# Side-chain swaps in a minibinder against Psychroflexus glyoxalase

The target is a glyoxalase from Psychroflexus, possibly a single domain of it: MKTRDEDIISIRVEIPNAKVSSLTLSLESFQNSTLRPIAKFQNDILLSIFENYIIRYKNAFHKLGHEEKLKYIENTVKKDSKFKNLIRGIFMGHFTIEEYKFYIENASEINKRIINLTKERLQTEIHYFEKQSAQNSSELKTP

The starting design is a 79-residue minibinder: GLSKEERIELLNELIYIVEKMKRLAFEFYSYLMEEAEKFGKESGNEEEKKKIQDDISSYHQSVRKRFEAFEDTLMALLQ

Predicted structure:
């Protein structure tokens, strides 16, 4: 178990700034210096958002086998417009102004990367939603 | 040594490799979870299935955390 101090130090990792001085630095560099750190910093809220999504759709997710759960996640992240807009807002809210300027010039590609990063994070954290299943049973005891 | 641009390209390559390894580890985890599902179906032993799946999940979390920590170091070097 990590201490609070270790968690705080982890949070202090500076969000990569928009010192991408030219477009010759690749979209890959932006992904690794900006998008991945934001996804890691925002891990818990991303998980909580999908938790709420499962509940809003009547816990159908929990009835699925493992492979179907992975597909459910992919479909949600790629096809649900409201979910996608919320996720993009979470990332954009953490951009510096310079990062945002880069984003608007490359929006189509960066949006695809945001969606893919979110999909992969939710899929690899699928064990988290297994705990939700157990907790939901306990919490439904008092509506 | 390395120029700023060459260092960035090296770090991006290393991060890419770590991401591939994380994906491979996740695919192995998914395979093991599916095999545990088959075991539960064929044996009817849901209690043993759950124990096996809990162990697989615990192992996966540990491996993922190790790769995440290494990736954090690489991303910090991009600063």

The site is mostly helical. On one side, target Arg36, Lys40 and Arg121 form a basic patch, met by Glu19 from the binder's first helix and Glu68, Glu71 and Asp72 from its second. Nearby, binder Ile15, Met75 and Leu78 cover the target stretch from Asn32 to Lys40. On the other side, binder Phe26, Tyr29 and Met33 lie against a surface that includes target His66, Leu70, Thr124 and Ile126.

Every statement about binding comes from a prediction of the interface, so structures and outcomes alike are computed, not measured. Each variant makes swaps in the reference, the best binder so far, and is compared with it. The starting design is the first reference.

## Variant 1: Ile15→Asn + Tyr29→Lys

Ile15→Asn + Tyr29→Lys is predicted to be strongly deleterious. In the reference, these first-helix residues rest on the target, Ile15 against Asn32 and Tyr29 against His66 and Ile126. The variant cannot be placed reliably. Lost nonpolar packing is a plausible cause, but the two swaps cannot be separated.

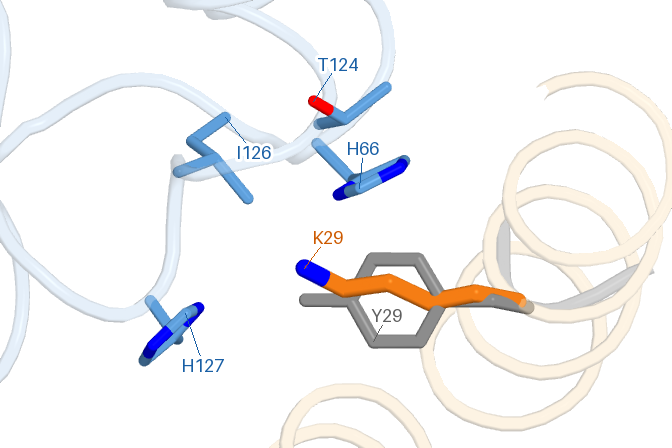
Tyr29→Lys, with the old side chain in gray, the new one in orange, and target His66, Thr124, Ile126 and His127 in blue. These views use one predicted model apiece and draw its polar contacts as dashes; the text follows the consensus of the predictions, so the two can differ.

## Variant 2: Ser30→Asn + Glu34→Val

With Ser30→Asn + Glu34→Val, predicted affinity rises. On the first helix, Asn30 keeps serine's hydrogen bond to target His66 and adds packing. Val34 lies against target Glu67, where glutamate had put two negative charges close together. The pose shifts and binder Glu37 engages target His66, although some contacts elsewhere lapse. Relieved repulsion and a closer fit may both contribute. This variant becomes the reference.

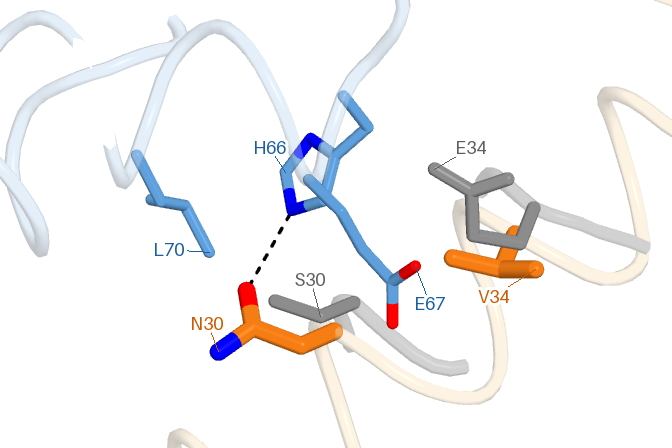
Ser30→Asn + Glu34→Val beside target His66, Glu67 and Leu70.

## Variant 3: Glu19→Asn + Met33→Ile

Glu19→Asn + Met33→Ile is predicted to be neutral. Asn19 trades packing and a salt bridge with target Arg36 for a hydrogen bond, and removes a negative charge near target Glu120. Ile33 touches target His66, as methionine does. Binder Glu71 picks up a bridge to target Arg36, while binder His60 loses its hydrogen bond. Gains and losses may cancel, and neither swap is kept.

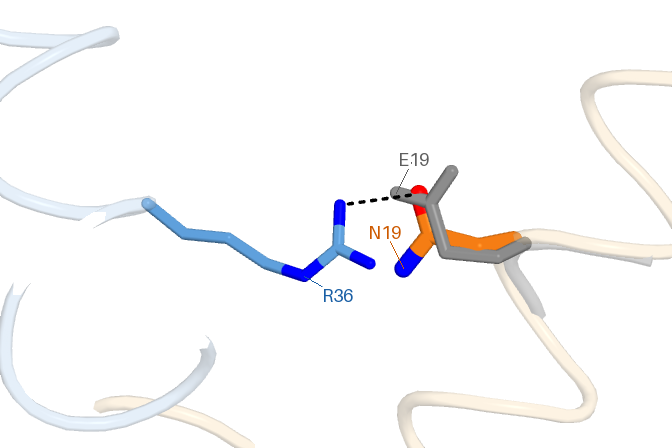
Glu19→Asn at target Arg36, with the old binder laid onto the new pose.

## Variant 4: His60→Asn

His60→Asn is predicted to impair binding. From the second helix, histidine forms a hydrogen bond to the backbone of target Thr124. Asparagine only grazes that residue, probably because it is too short to make the same bond. The reference stands.

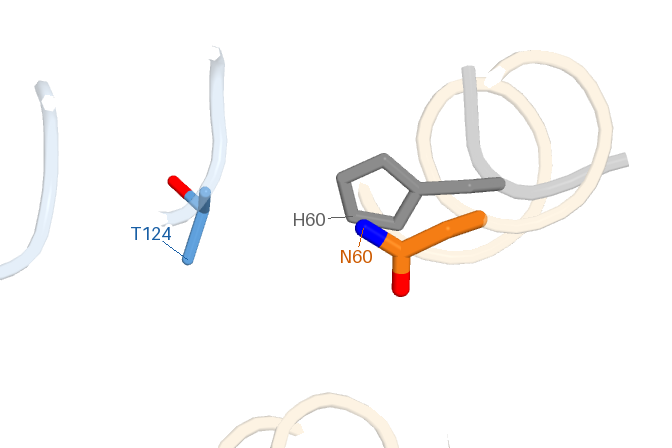
His60→Asn next to target Thr124.

## Variant 5: Glu13→Ile + Glu68→Lys

For Glu13→Ile + Glu68→Lys, predicted affinity falls steeply. Binder Glu13 has no consistent partner in the reference, whereas Glu68 forms a salt bridge with target Arg121. No dependable complex emerges for the variant. A lysine facing the basic patch is the likelier culprit, though it is not tested alone.

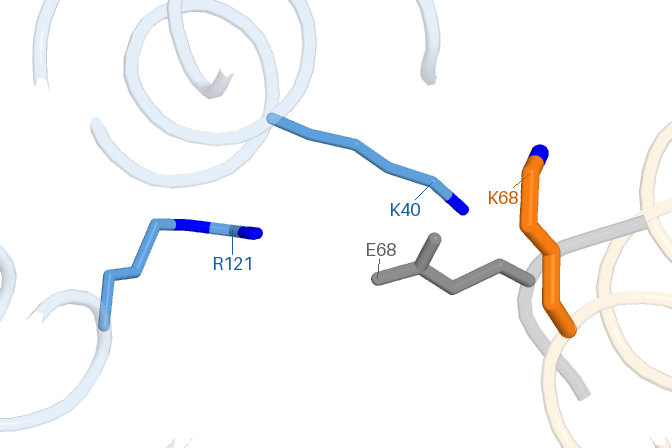
Glu68→Lys with target Lys40 and Arg121.

## Variant 6: Tyr29→Phe + Met33→Arg

Tyr29→Phe + Met33→Arg is predicted to impair binding severely. Both original residues sit against target His66, and Tyr29 also reaches target Ile126. The swaps remove a hydroxyl and bring a charge to this packed surface. The resulting pose is too uncertain to show which matters more.

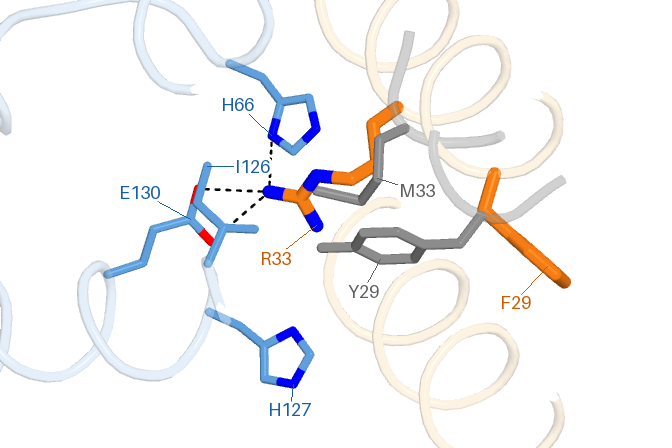
Tyr29→Phe + Met33→Arg near target His66, Ile126, His127 and Glu130.

## Variant 7: His60→Trp

His60→Trp is predicted to be beneficial. Tryptophan preserves the hydrogen bond to the backbone of target Thr124 and also packs against that residue. As the pose adjusts, binder Asn12 bonds to target Ser29, and binder Arg64 no longer crowds target Arg121. Together with the asparagine result, this suggests that position 60 benefits from a hydrogen-bond donor with reach and a broad surface. Trp60 joins Asn30 and Val34 in the reference.

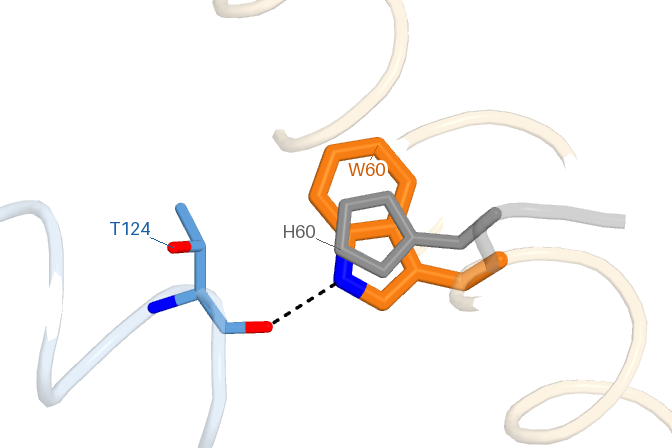
His60→Trp beside target Thr124.

## Variant 8: Arg64→Leu + Met75→Ile

Arg64→Leu + Met75→Ile, both in the second helix, is predicted to improve binding. Leu64 stays against target Thr124 but gives up a salt bridge to target Glu125. Ile75 retains target Arg36 and Pro37 and exchanges target Ile15 for Lys40. In the shifted pose, binder Glu68 gains bridges to target Lys40 and Arg121. Better seating on the basic patch may explain the gain, which cannot be assigned to either swap. Both enter the reference.

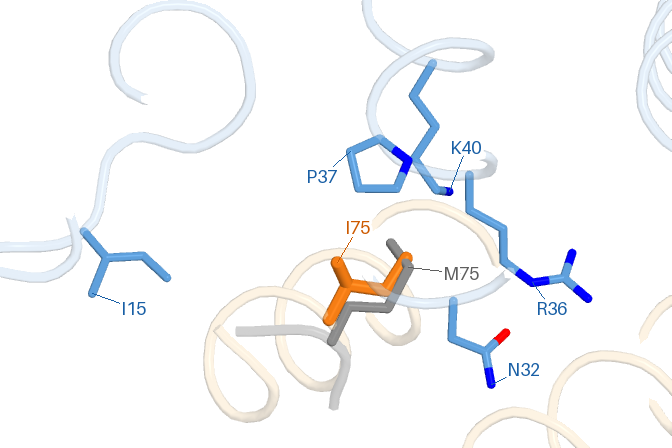
Met75→Ile among target Ile15, Asn32, Arg36, Pro37 and Lys40.

## Variant 9: Arg7→Leu + Glu68→Pro

Arg7→Leu + Glu68→Pro lowers predicted affinity sharply. Binder position 7 makes no lasting contact in either form. Pro68 loses the salt bridges to target Lys40 and Arg121 and scarcely reaches the lysine. Proline also lacks a backbone NH and may distort the second helix.

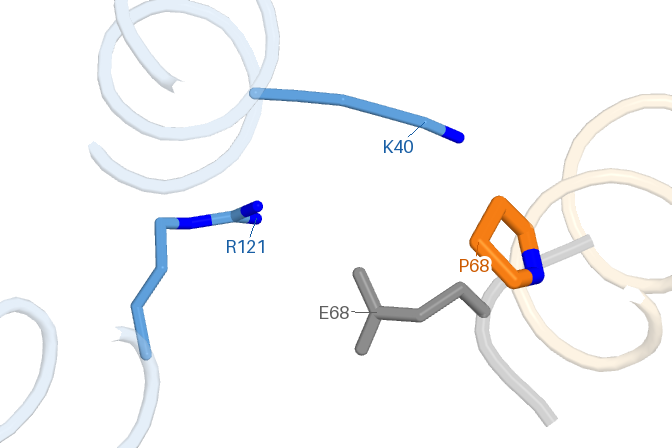
Glu68→Pro opposite target Lys40 and Arg121.

## Variant 10: Ile15→Asn + Gln61→Ile

Ile15→Asn + Gln61→Ile is predicted to be highly deleterious. Asn15 all but loses isoleucine's contact with target Asn32, and position 61 moves from target His127 to Leu70. The pose shifts, separating binder Phe26 from target Leu70 and binder Glu68 from target Lys40. Asn15 again accompanies a large loss, though again alongside another swap.

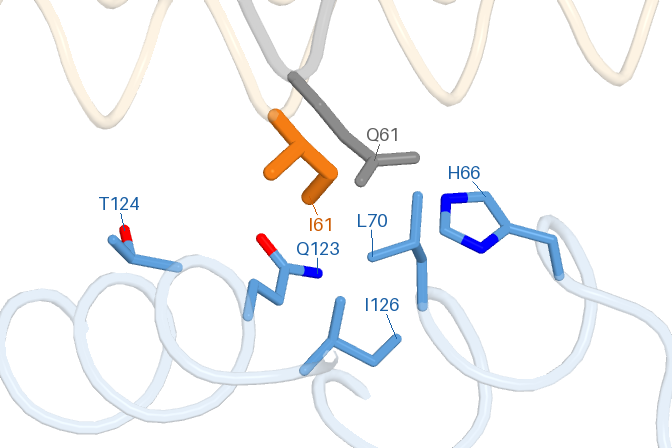
Gln61→Ile near target His66, Leu70, Gln123, Thr124 and Ile126, with the old binder laid onto the new pose.

## Variant 11: Ile15→Met + Arg23→Glu

With Ile15→Met + Arg23→Glu, predicted affinity falls far below that of the reference. Met15 still meets target Asn32 and adds target Arg36. On the same helix, Glu23 loses arginine's salt bridge to target Glu120. The binder shifts, bringing its Lys22 near the like charge of target Arg36. The charge reversal is a reasonable suspect, but methionine may contribute.

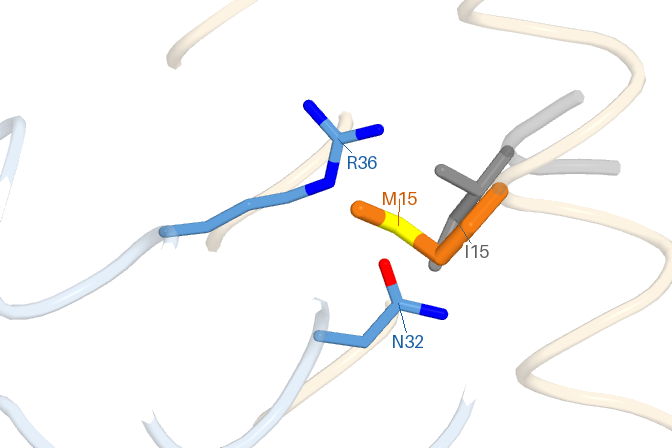
Ile15→Met alongside target Asn32 and Arg36.

## Variant 12: Glu19→Gln + Glu68→Asn

Glu19→Gln + Glu68→Asn is predicted to be deleterious. Gln19 still lies against target Arg36, with a hydrogen bond replacing the salt bridge. Asn68 finds no stable partner, and binder Glu71 also lets go of target Lys40. Since an amide at position 19 is tolerated in variant 3, the lost bridges at position 68 seem the likelier cause.

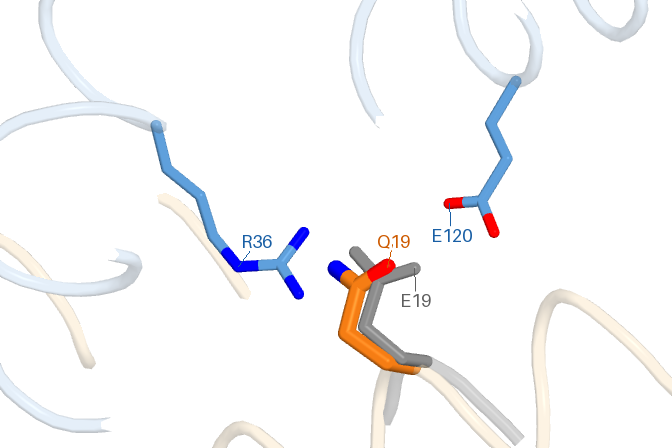
Glu19→Gln with target Arg36 and Glu120.

## Variant 13: Phe26→Thr + Glu68→Phe

Phe26→Thr + Glu68→Phe is predicted to weaken binding greatly. In the reference, Phe26 spans target Leu70, Gln123 and Thr124, while Glu68 pairs with target Lys40 and Arg121. The variant has no trustworthy placement. Threonine is probably too small for the first role, and phenylalanine has no charge for the second.

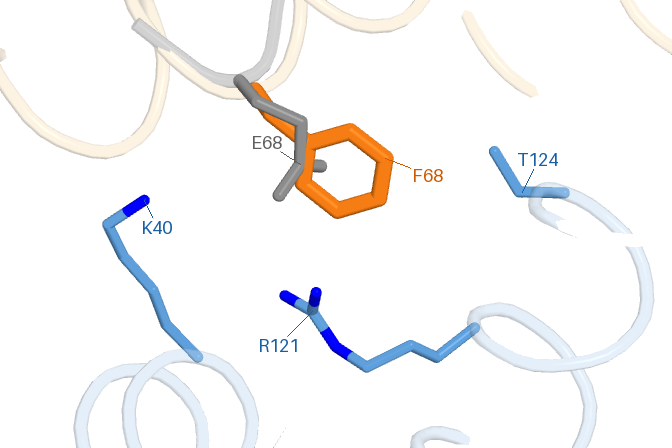
Glu68→Phe near target Lys40, Arg121 and Thr124.

## Variant 14: Glu19→Arg + Asp72→Gly

Glu19→Arg + Asp72→Gly brings a large fall in predicted affinity. The swaps remove acidic partners of target Arg36 and Lys40, respectively, and the binding mode becomes uncertain. Arg19 could repel target Arg36 in a way that neutral amides would not, and glycine could loosen the second helix.

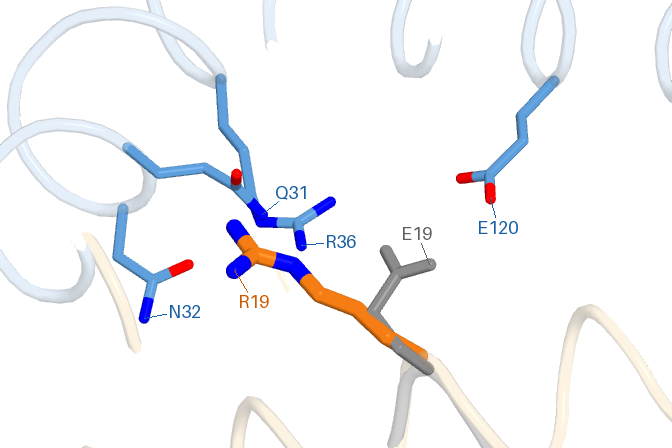
Glu19→Arg near target Gln31, Asn32, Arg36 and Glu120, with the variant laid onto the earlier design's pose.

## Variant 15: Glu37→Arg + Leu64→Met

Glu37→Arg + Leu64→Met is predicted to be strongly deleterious. Binder Glu37 fits against target Gly65 and His66 and accepts a hydrogen bond from the His66 backbone. Arginine, a donor, only brushes these residues. Met64 keeps the contact with target Thr124, so the evidence points toward position 37 without isolating it.

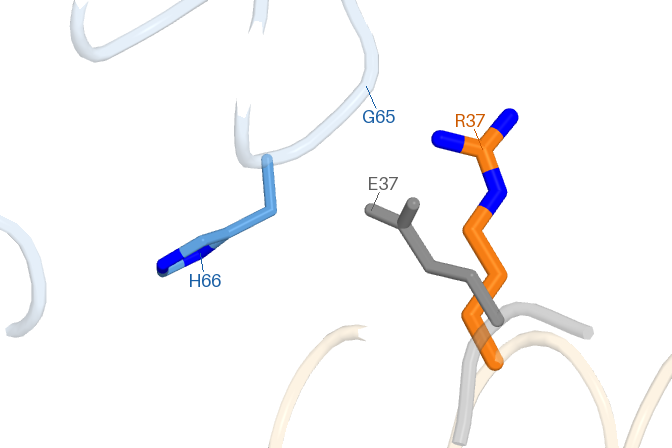
Glu37→Arg beside target Gly65 and His66.

## Variant 16: Asn30→Gln + Ile75→Asp

For Asn30→Gln + Ile75→Asp, predicted affinity drops heavily. No reliable pose is available to show the new contacts. Glutamine lengthens a side chain that already bonds to target His66. Aspartate puts a short, charged group where isoleucine covers target Arg36, Pro37 and Lys40. Either could disturb the fit.

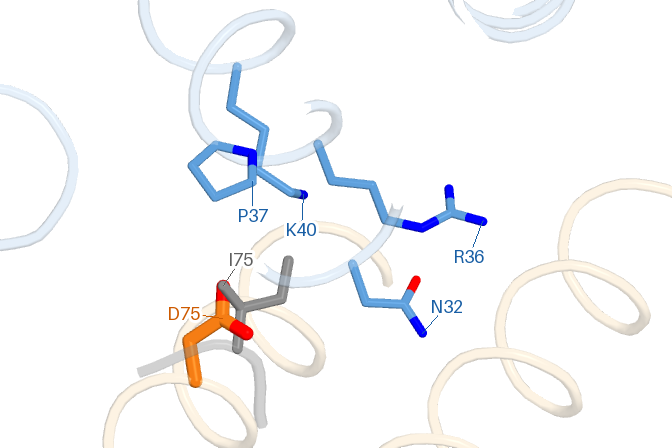
Ile75→Asp near target Asn32, Arg36, Pro37 and Lys40, with the variant laid onto the earlier design's pose.

## Variant 17: Tyr29→Trp

Tyr29→Trp is predicted to impair binding severely. Tryptophan meets target His66 and Ile126 just as tyrosine does, so the local contacts do not explain the loss. The pose shifts, however: binder Asn12 loses its bond to target Ser29, and binder Asp72 its packing against target Lys40. The larger ring may unsettle distant parts of the interface.

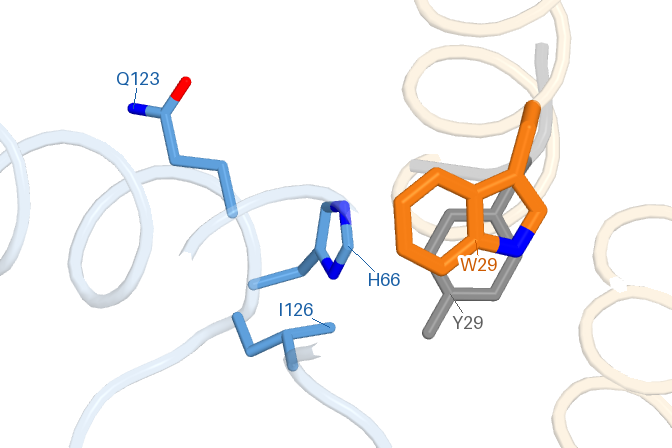
Tyr29→Trp with target His66, Gln123 and Ile126.

## Variant 18: Ile75→Glu

With Ile75→Glu, predicted affinity falls. Glu75 keeps contact with target Arg36 and Pro37 and forms a salt bridge to target Lys40. Yet binder Glu68 loses its own bridge to that lysine, binder Asp72 stops packing against it, and binder Gln79 loses a hydrogen bond to the target Ser33 backbone. The new acid seems to compete for a charge that is already paired.

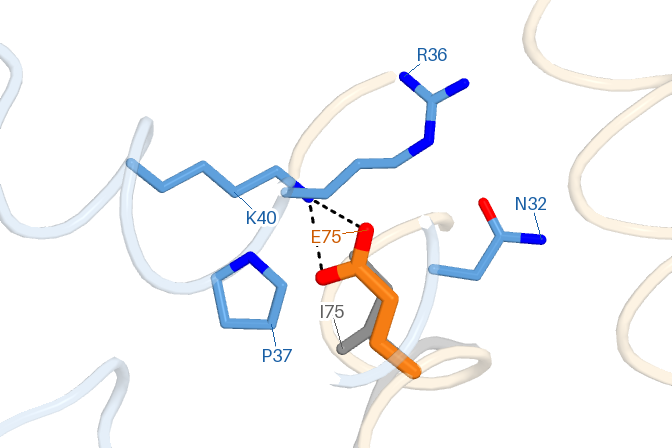
Ile75→Glu among target Asn32, Arg36, Pro37 and Lys40.

## The resulting design

The best design overall is variant 8, which carries Ser30→Asn + Glu34→Val + His60→Trp + Arg64→Leu + Met75→Ile. Its predicted binding is far better than that of the starting design, and its interface is modelled with confidence.

Its sequence is: GLSKEERIELLNELIYIVEKMKRLAFEFYNYLMVEAEKFGKESGNEEEKKKIQDDISSYWQSVLKRFEAFEDTLIALLQ

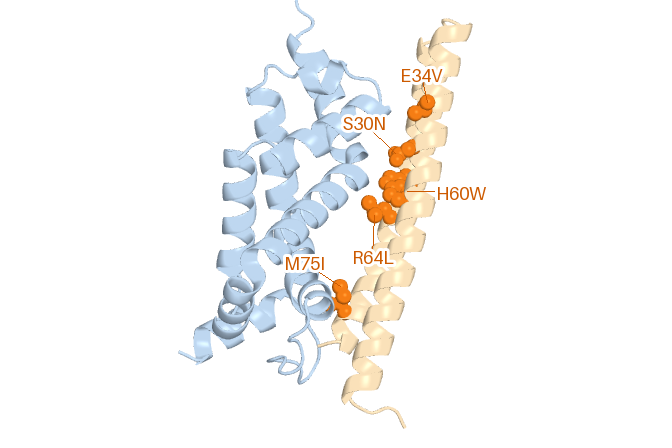
The whole final complex, with the target in pale blue, the binder in pale orange, and side chains that differ from the start as orange spheres.

## What this target wants from a binder

The predictions favor acids facing the target's basic patch: binder Glu68 at Lys40 and Arg121, supported by binder Glu71 and Asp72. Every variant that replaces Glu68 fares worse, although each carries a second swap. Binder Glu19 pairs with target Arg36 but appears to tolerate a neutral amide, while binder Arg23 supplies a positive partner for target Glu120.

Around target His66 and Thr124, they favor closely fitted rings and hydrogen bonds. Binder Phe26, Tyr29 and Met33 provide packing, binder Asn30 and Glu37 bond to target His66, and the uncharged binder Val34 sits by target Glu67. Binder Trp60, which combines packing with a backbone hydrogen bond, is the only gain traced to a single swap. Branched nonpolar side chains at binder positions 15, 64 and 75 complete the preferred surface.

The single swaps argue against a short amide at binder position 60, a larger ring at 29 and another acid at 75. Less directly, the paired swaps argue against charge reversals at 19, 23, 37 and 68, positive charges at 29 and 33, and proline or glycine along the contact face of the second helix.